Side-chain replacements in a minibinder against a PucR helix-turn-helix domain

The target is the PucR C-terminal helix-turn-helix domain-containing protein from an Actinomycetes bacterium.

Target sequence: MTDRPDELQRFYSETLEPLIAYDEQYETELVQTLETFLDRDGNVAQTAQRLYTHRHTVRYRLERVRELSGLDVGSSDGRERLSLGLKAMRVLGIAAPRGPATEAGAEAGRVPGGPQDRQR

Starting minibinder sequence: NKIEEILEEFLKIVEESIKERDEEAFLEAYENMKKAAYNELEDKEERRIVYKKLQKYMDIFFEVLDEMEQ

Modelled complex:
Amino acid sequence: MTDRPDELQRFYSETLEPLIAYDEQYETELVQTLETFLDRDGNVAQTAQRLYTHRHTVRYRLERVRELSGLDVGSSDGRERLSLGLKAMRVLGIAAPRGPATEAGAEAGRVPGGPQDRQR
Amino acid sequence: NKIEEILEEFLKIVEESIKERDEEAFLEAYENMKKAAYNELEDKEERRIVYKKLQKYMDIFFEVLDEMEQ
């Protein structure tokens, strides 16, 4: 009986909310790193490659994940709970913080020169 | 300015940590400076300047250590 909305919110609050708060406070990429790590089946080197960062930086971030969530990414149970936390985050409509380095350039408000008749 | 004080202190420790190959000292300094920026800089843009520098130096630190392992 874990499908109730309060239980989903509580589970998110216990697992992912500390990571999101840390990422927002310090503009880090813990949640993105965790998502990528789980998507790469726990492969640190592939995670670092996908994020364009060093493998030891990935390990550092994952240690932060462990300290903040209390869940060990090296254990099957920890990975399952963190994966569920990420799904809860998405169901609750909470956006994962992403570093600006993965975004395309800012969309400028350029107006191509349509002929405005400014004859003087 | 506080940004320059934070970064100057950090860069001294980074330089020493590289010379001593002291990952623990580097990571401790990284965390301390992150907290200092949060607590001492009121402006979010000023904090962002410091945070971007800190993140860049983490990758540099580990890349240098990799070269030293060879």
């Amino acid at each position: 009986m874990t499908d109730r909305p309060d239980e989903l919110q509580r589970f998110y609050s216990e697992t992912l909310e500390p990571l999101i708060a840390y990422d927002e406070q310090y503009e880090t990429e813990l949640v993105q790193t965790l998502e990528t790590f789980l998507d790469r089946d726990g492969n640190v080197a592939q995670t670092a490659q996908r994020l364009y960062t060093h493998r030891h930086t990935v390990r550092y971030r994952l240690e932060r994940v462990r300290e903040l969530s209390g869940l060990d990414v090296g254990s099957s149970d920890g990975r399952e709970r963190l994966s569920l936390g990420l799904k809860a985050m998405r169901v609750l409509g909470i956006a994962a913080p992403r570093g600006p380095a993965t975004e395309a350039g800012a969309e400028a408000g350029r107006v191509p020169g349509g002929p405005q008749d400014r004859q003087r | 300015n506080k940004i320059e004080e934070i970064l100057e202190e950090f860069l001294k420790i980074v330089e020493e940590s590289i010379k001593e190959r002291d990952e623990e000292a580097f990571l401790e300094a990284y965390e301390n400076m992150k907290k200092a920026a949060y607590n001492e800089l009121e402006d979010k843009e000023e904090r962002r300047i410091v945070y971007k520098k800190l993140q860049k130096y983490m990758d540099i630190f580990f890349e240098v250590l990799d070269e030293m392992e060879q």

All structures and effects described here are computed predictions rather than measurements, and real binding may differ.

The first variant carries Phe62→Leu in the binder's third helix and is predicted to destabilize the complex strongly. Phenylalanine lies against target His54, His56 and Thr57, whereas leucine reaches only the histidines. Binder Met58 also loses target Thr57, and binder Gln55 and Asp59 each give up a hydrogen bond, suggesting that the ring helps seat the whole helix. The starting design remains the template, the best design so far, on which the next variant is built.

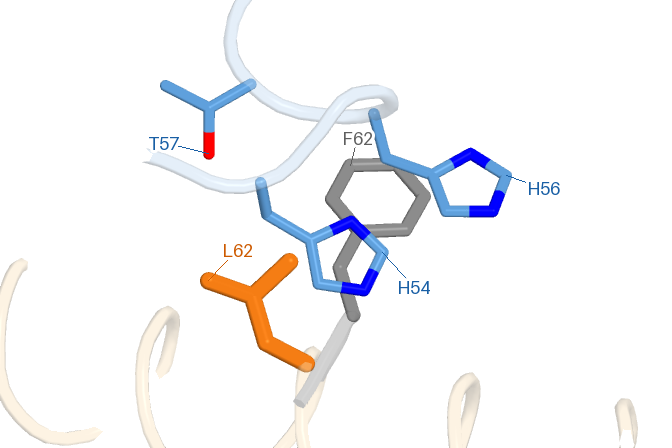
Phe62→Leu beside target His54, His56 and Thr57, with the old side chain gray, the new one orange and target residues blue. Here and below, any dashes link polar atoms that lie close in one sampled model; the text goes by what most predictions agree on, which may be fewer bonds.

Combining Lys34→Leu in the second helix with Tyr51→Leu in the third leaves predicted stability about the same. Both leucines retain contact with target Tyr26, and Leu51 with target Glu27, but the hydrogen bonds to target Tyr22 and the Gln25 backbone disappear. Either these bonds matter little or the replacements offset each other. Neither is retained.

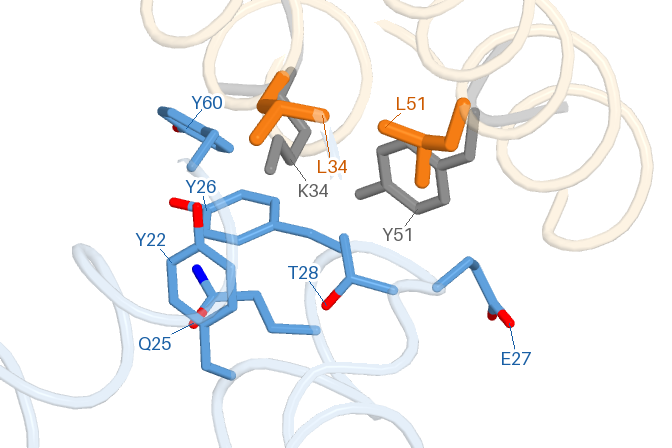
Lys34→Leu and Tyr51→Leu with target Tyr22, Gln25, Tyr26 and Glu27.

On its own, Tyr51→Ala is predicted to stabilize the complex. Alanine still touches target Glu27, although it gives up Tyr26 and the bond to the Gln25 backbone, and binder Gln55 loses its bond to the Glu27 backbone. In exchange, binder Lys35 meets target Tyr26 and binder Lys44 forms a salt bridge with Glu27. Removing the bulky ring may let these neighbors settle against the target. This variant becomes the template.

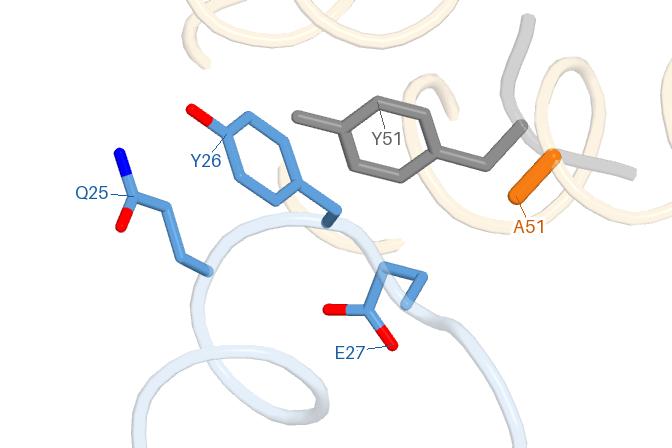
Tyr51→Ala beside target Gln25, Tyr26 and Glu27.

Tyr38→His, in the second helix, has no appreciable effect on predicted stability. Histidine rests against target Gln25 and Tyr26 as tyrosine does and adds a hydrogen bond to the Gln25 backbone, while binder Gln55 regains its backbone bond to target Glu27. The smaller polar ring seems an adequate substitute, but the template keeps tyrosine.

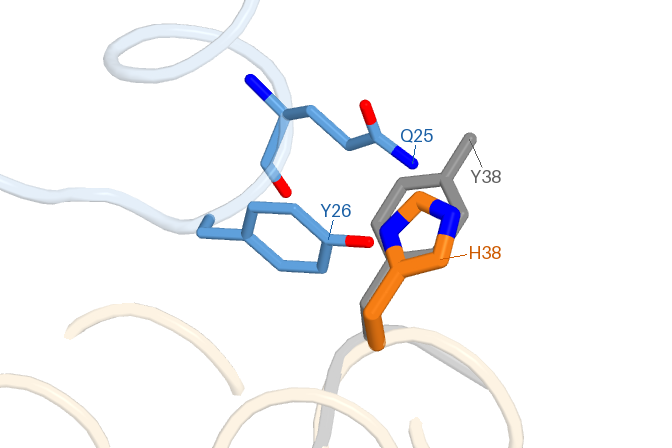
Tyr38→His beside target Gln25 and Tyr26.

With Phe62→Gln, severe destabilization is predicted. The binder can no longer be placed reliably on the target, so no new contacts can be described. Like leucine, the flexible, polar glutamine presumably cannot replace the flat aromatic surface that phenylalanine offers target His54, His56 and Thr57.

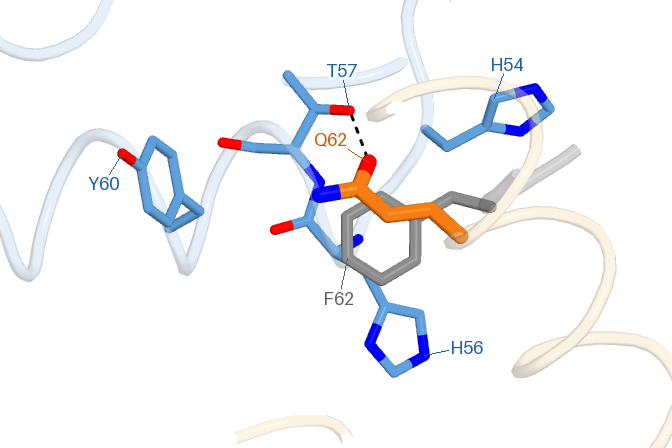
Phe62→Gln with target His54, His56, Thr57 and Tyr60.

Tyr30→Pro is predicted to destabilize the complex greatly. The original tyrosine leans on target Tyr60, and with proline no dependable binding arrangement emerges. Proline removes the aromatic ring and lacks the backbone amide hydrogen that a helix needs, so it may damage both the contact and the binder's second helix.

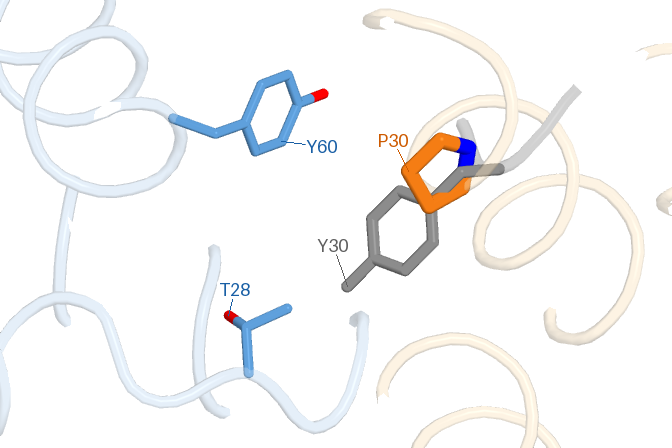
Tyr30→Pro with target Thr28 and Tyr60.

The charge reversal Lys44→Glu, in the third helix, is predicted to destabilize the complex. Lysine lies along target Glu27 and forms a salt bridge with it, whereas glutamate hardly reaches that residue. The likely cost is the exchange of an attractive pair for two negative charges, and Lys44 stays.

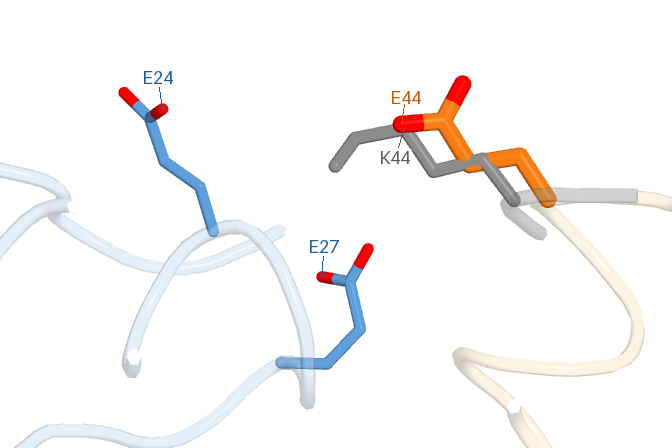
Lys44→Glu near target Glu24 and Glu27.

For Tyr38→Phe, the prediction is a large loss of stability. Without its hydroxyl, the ring keeps target Tyr26 but touches Glu27 instead of Gln25. Since histidine is tolerated here, a ring with a polar group may suit this site, although the contacts do not explain the size of the loss.

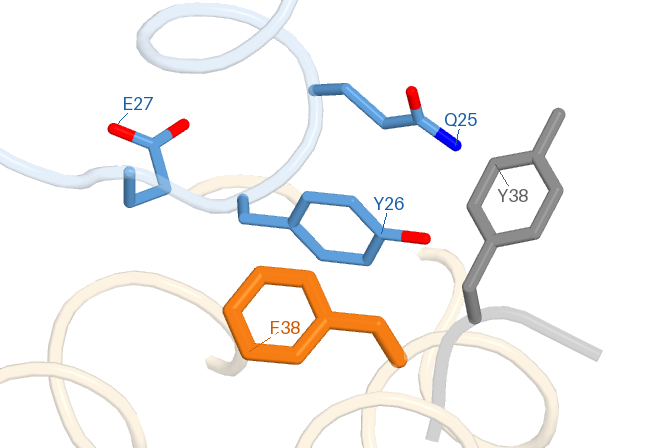
Tyr38→Phe beside target Gln25, Tyr26 and Glu27.

Together, Phe26→Leu in the second helix and Gln55→Thr in the third are predicted to stabilize the complex. Binder position 26 has no persistent target contact with either side chain. Gln55 hydrogen-bonds to target Arg61 in the template, while threonine only grazes Thr53, Thr57 and Arg61. Binder Lys34 gains target Thr28, but binder Arg48 loses its salt bridge to target Glu27, and binder Met58 and Phe62 lose target Tyr60 and Thr57, respectively. These changes do not account for the gain, and neither replacement can be credited alone. Both enter the template.

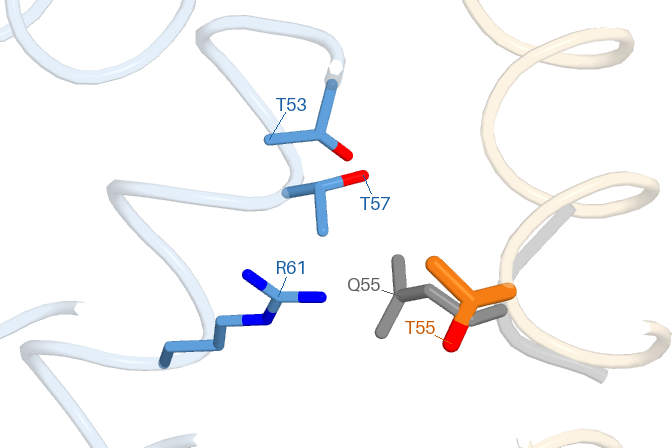
Gln55→Thr with target Thr53, Thr57 and Arg61.

Made in this new template, Tyr38→His leaves the complex about as stable as before in the prediction. Histidine again keeps target Gln25 and Tyr26 and bonds to the Gln25 backbone. The binder shifts, and its Arg48 forms salt bridges with target Glu27 and Glu103 and a hydrogen bond to the Arg98 backbone. The added polar contacts bring no evident advantage, so Tyr38 remains.

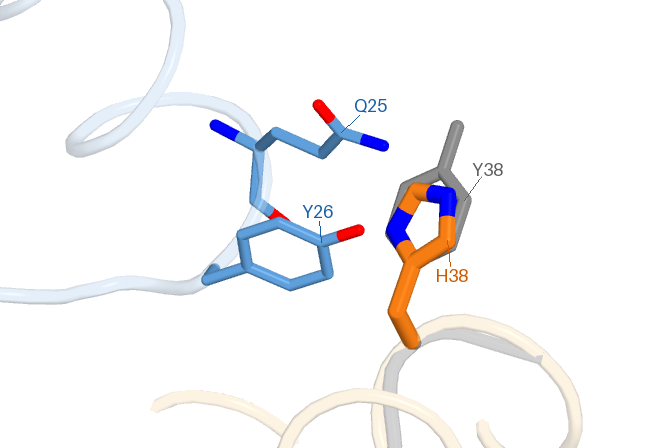
Tyr38→His beside target Gln25 and Tyr26, with the old binder laid onto the new pose.

The pair Lys34→Met and Ala51→Tyr is predicted to be strongly destabilizing. Methionine keeps target Tyr26 but loses Thr28 and the hydrogen bond to Tyr22. The restored tyrosine touches target Tyr26 and Glu27, and the salt bridge to Glu27 passes from binder Lys44 to Arg48. Binder Asp59 also loses its bond to the target His54 backbone. This fits the idea that a large residue at position 51 keeps Lys44 from its partner, though methionine may share the responsibility.

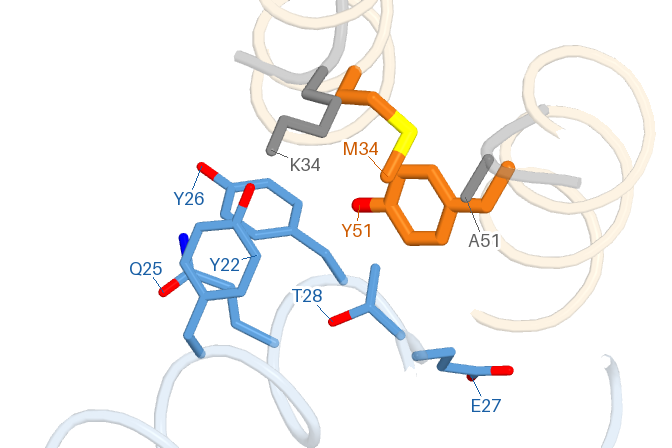
Lys34→Met and Ala51→Tyr with target Tyr22, Tyr26, Glu27 and Thr28.

A variant with Ser17→Ala in the first helix and Tyr30→Phe in the second is predicted to destabilize the complex. Position 17 makes no lasting target contact before or after, and phenylalanine meets target Tyr60 as tyrosine does. The contacts therefore offer no explanation, and either missing hydroxyl could matter. The template is unchanged.

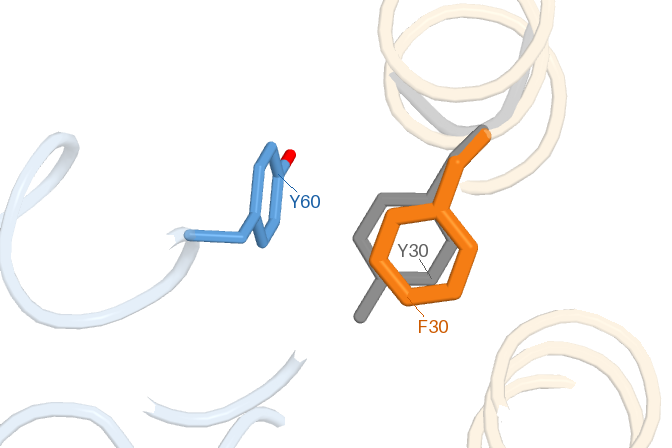
Tyr30→Phe beside target Tyr60, with the old binder superimposed on the new pose.

Glu31→Phe, in the second helix, sharply lowers predicted stability. Glutamate lies against target Tyr60, hydrogen-bonds to it and to Tyr22, and forms a salt bridge with Arg64. With phenylalanine, the binder's placement becomes uncertain. A nonpolar ring can supply none of those polar bonds, which suggests that the carboxylate is an anchor.

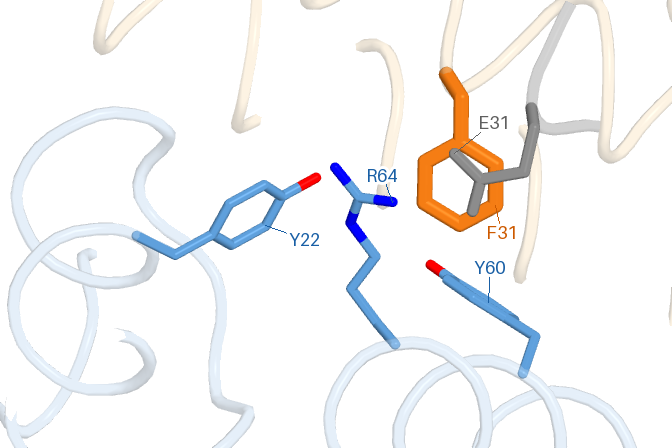
Glu31→Phe with target Tyr22, Tyr60 and Arg64.

In the third helix, Asp59→Ser is predicted to destabilize the complex considerably. Aspartate nestles against target Thr53 and His54 and hydrogen-bonds to Thr53, Thr57 and the His54 backbone. Serine retains only the bond to Thr53, probably because one short hydroxyl cannot span the target's loop and adjoining helix. A regained salt bridge from binder Arg48 to target Glu27 does not compensate.

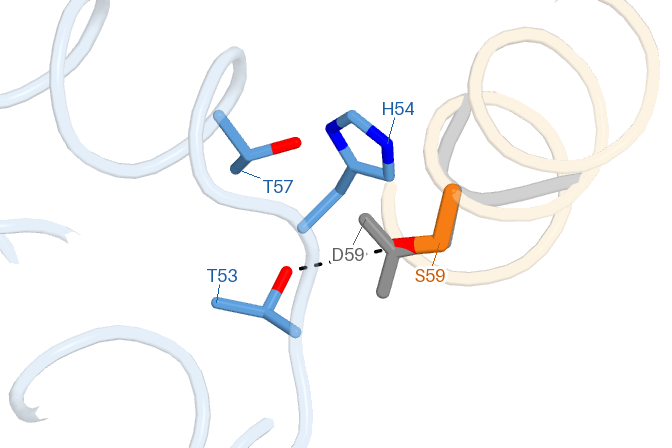
Asp59→Ser with target Thr53, His54 and Thr57, the old binder overlaid on the new pose.

The single replacement Lys34→Leu is predicted to stabilize the complex. Leucine preserves the contacts with target Tyr26 and Thr28, while target Tyr22 loses its hydrogen bonds to both binder position 34 and binder Glu31. A branched hydrophobic side chain may fit here without the cost of partly burying a charge. Leu34, which brought no net gain alongside Leu51 in the starting design, now joins the template.

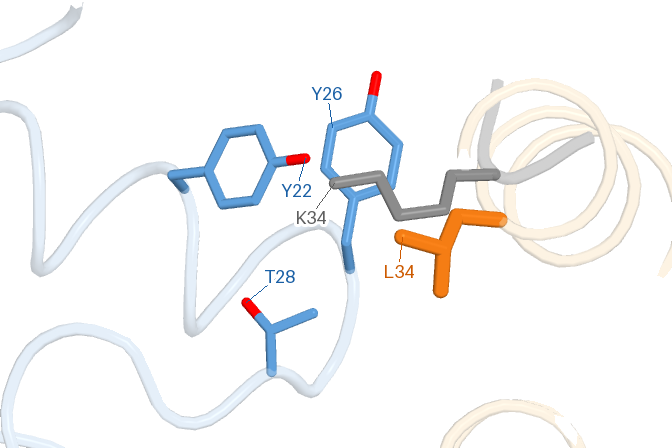
Lys34→Leu beside target Tyr22, Tyr26 and Thr28.

When Lys52→Met and Asp59→Glu are combined in the third helix, the complex is predicted to be far less stable. Methionine loses lysine's contact with target Pro100. Glutamate holds target Thr53 but neither His54 nor Thr57, and binder Met58 also parts from Thr57. As with serine, the network at position 59 is reduced, suggesting that length matters as well as charge, although the effect of Met52 cannot be separated.

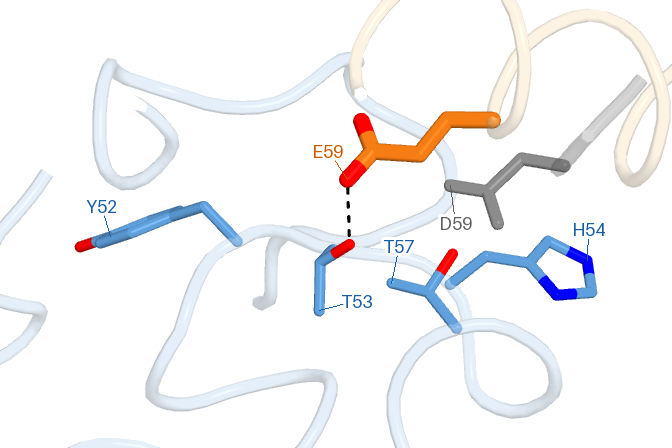
Asp59→Glu with target Tyr52, Thr53, His54 and Thr57.

Lys35→Asp with Tyr38→Trp, both in the second helix, is predicted to be roughly neutral. Aspartate hydrogen-bonds to target Tyr26 where lysine rested against it, and tryptophan covers target Gln25 and Tyr26 like tyrosine. Its ring NH is consistent with a preference for polar aromatics at position 38, though the two replacements could mask each other. Neither is carried forward.

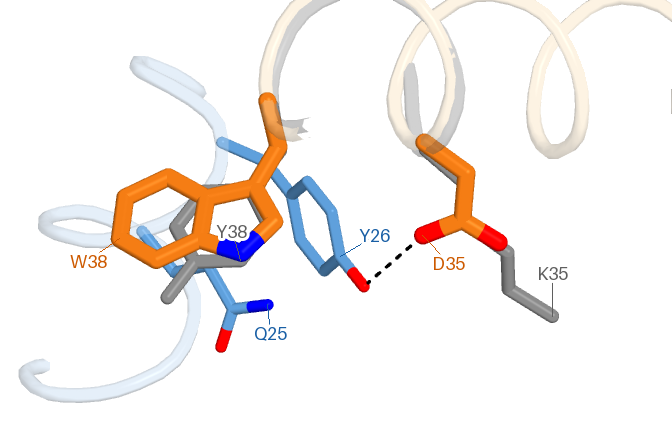
Lys35→Asp and Tyr38→Trp beside target Gln25 and Tyr26.

Introducing Arg47→Lys and Lys52→Tyr into the third helix makes little difference to predicted stability. Arg47 only brushes target Gln25 and Glu27, and lysine only Glu27. Binder position 52 trades target Pro100 for Ala106, and binder Lys56 gains a hydrogen bond to the backbone of target Tyr52. These contacts appear peripheral, and the template stands.

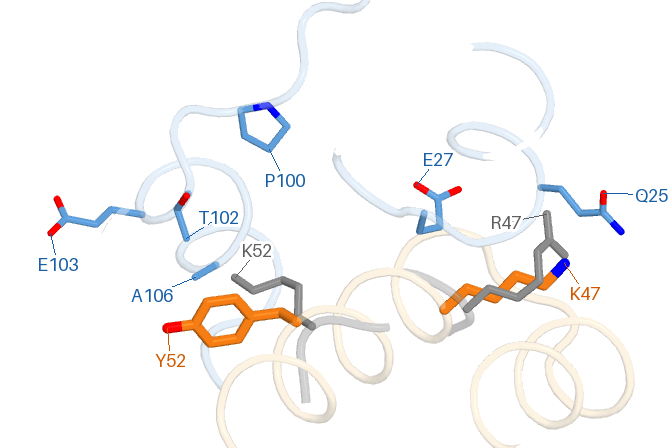
Arg47→Lys and Lys52→Tyr with target Gln25, Glu27, Pro100 and Ala106.

The best design overall carries Phe26→Leu, Lys34→Leu, Tyr51→Ala and Gln55→Thr. It is predicted to form a much more stable complex than the starting design, and its interface is modelled with confidence.

Final sequence: NKIEEILEEFLKIVEESIKERDEEALLEAYENMLKAAYNELEDKEERRIVAKKLTKYMDIFFEVLDEMEQ

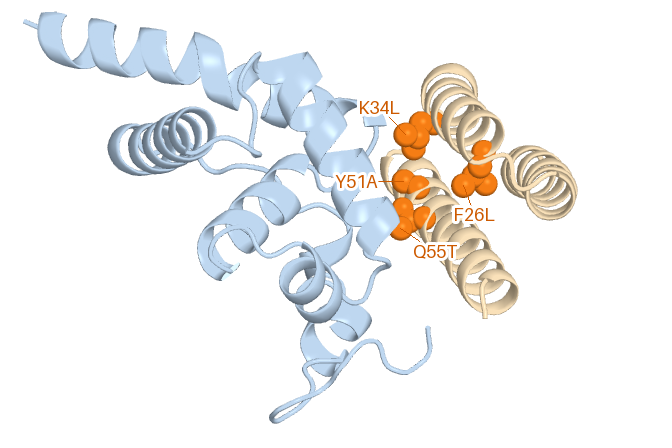
The final complex, with the target pale blue, the binder pale orange and side chains that differ from the start as orange spheres.

The predictions favor a binder that holds this target through its second and third helices. Three binder residues appear central: Glu31, whose carboxylate meets target Tyr60 and Arg64; Asp59, whose short acidic side chain links target Thr53, His54 and Thr57; and Phe62, whose ring lies against target His54 and His56. Around them, binder Leu27 and Tyr30 touch target Tyr60, binder Met58 touches target Thr57, and binder Asp66 pairs with target Arg55, although of these four only Tyr30 is tested.

Along target Gln25 to Thr28, the predictions favor a hydrophobic leucine at binder position 34, an aromatic ring with a polar group at 38, a positive lysine at 44 facing target Glu27, and a small alanine at 51. Leu26 and Thr55 are supported only as a pair. The predictions argue against proline at 30, phenylalanine at 31 or 38, a negative charge at 44, serine and probably glutamate at 59, and loss of the ring at 62. Extra hydrogen bonds alone are a poor guide, since every variant predicted to stabilize the complex gives one up.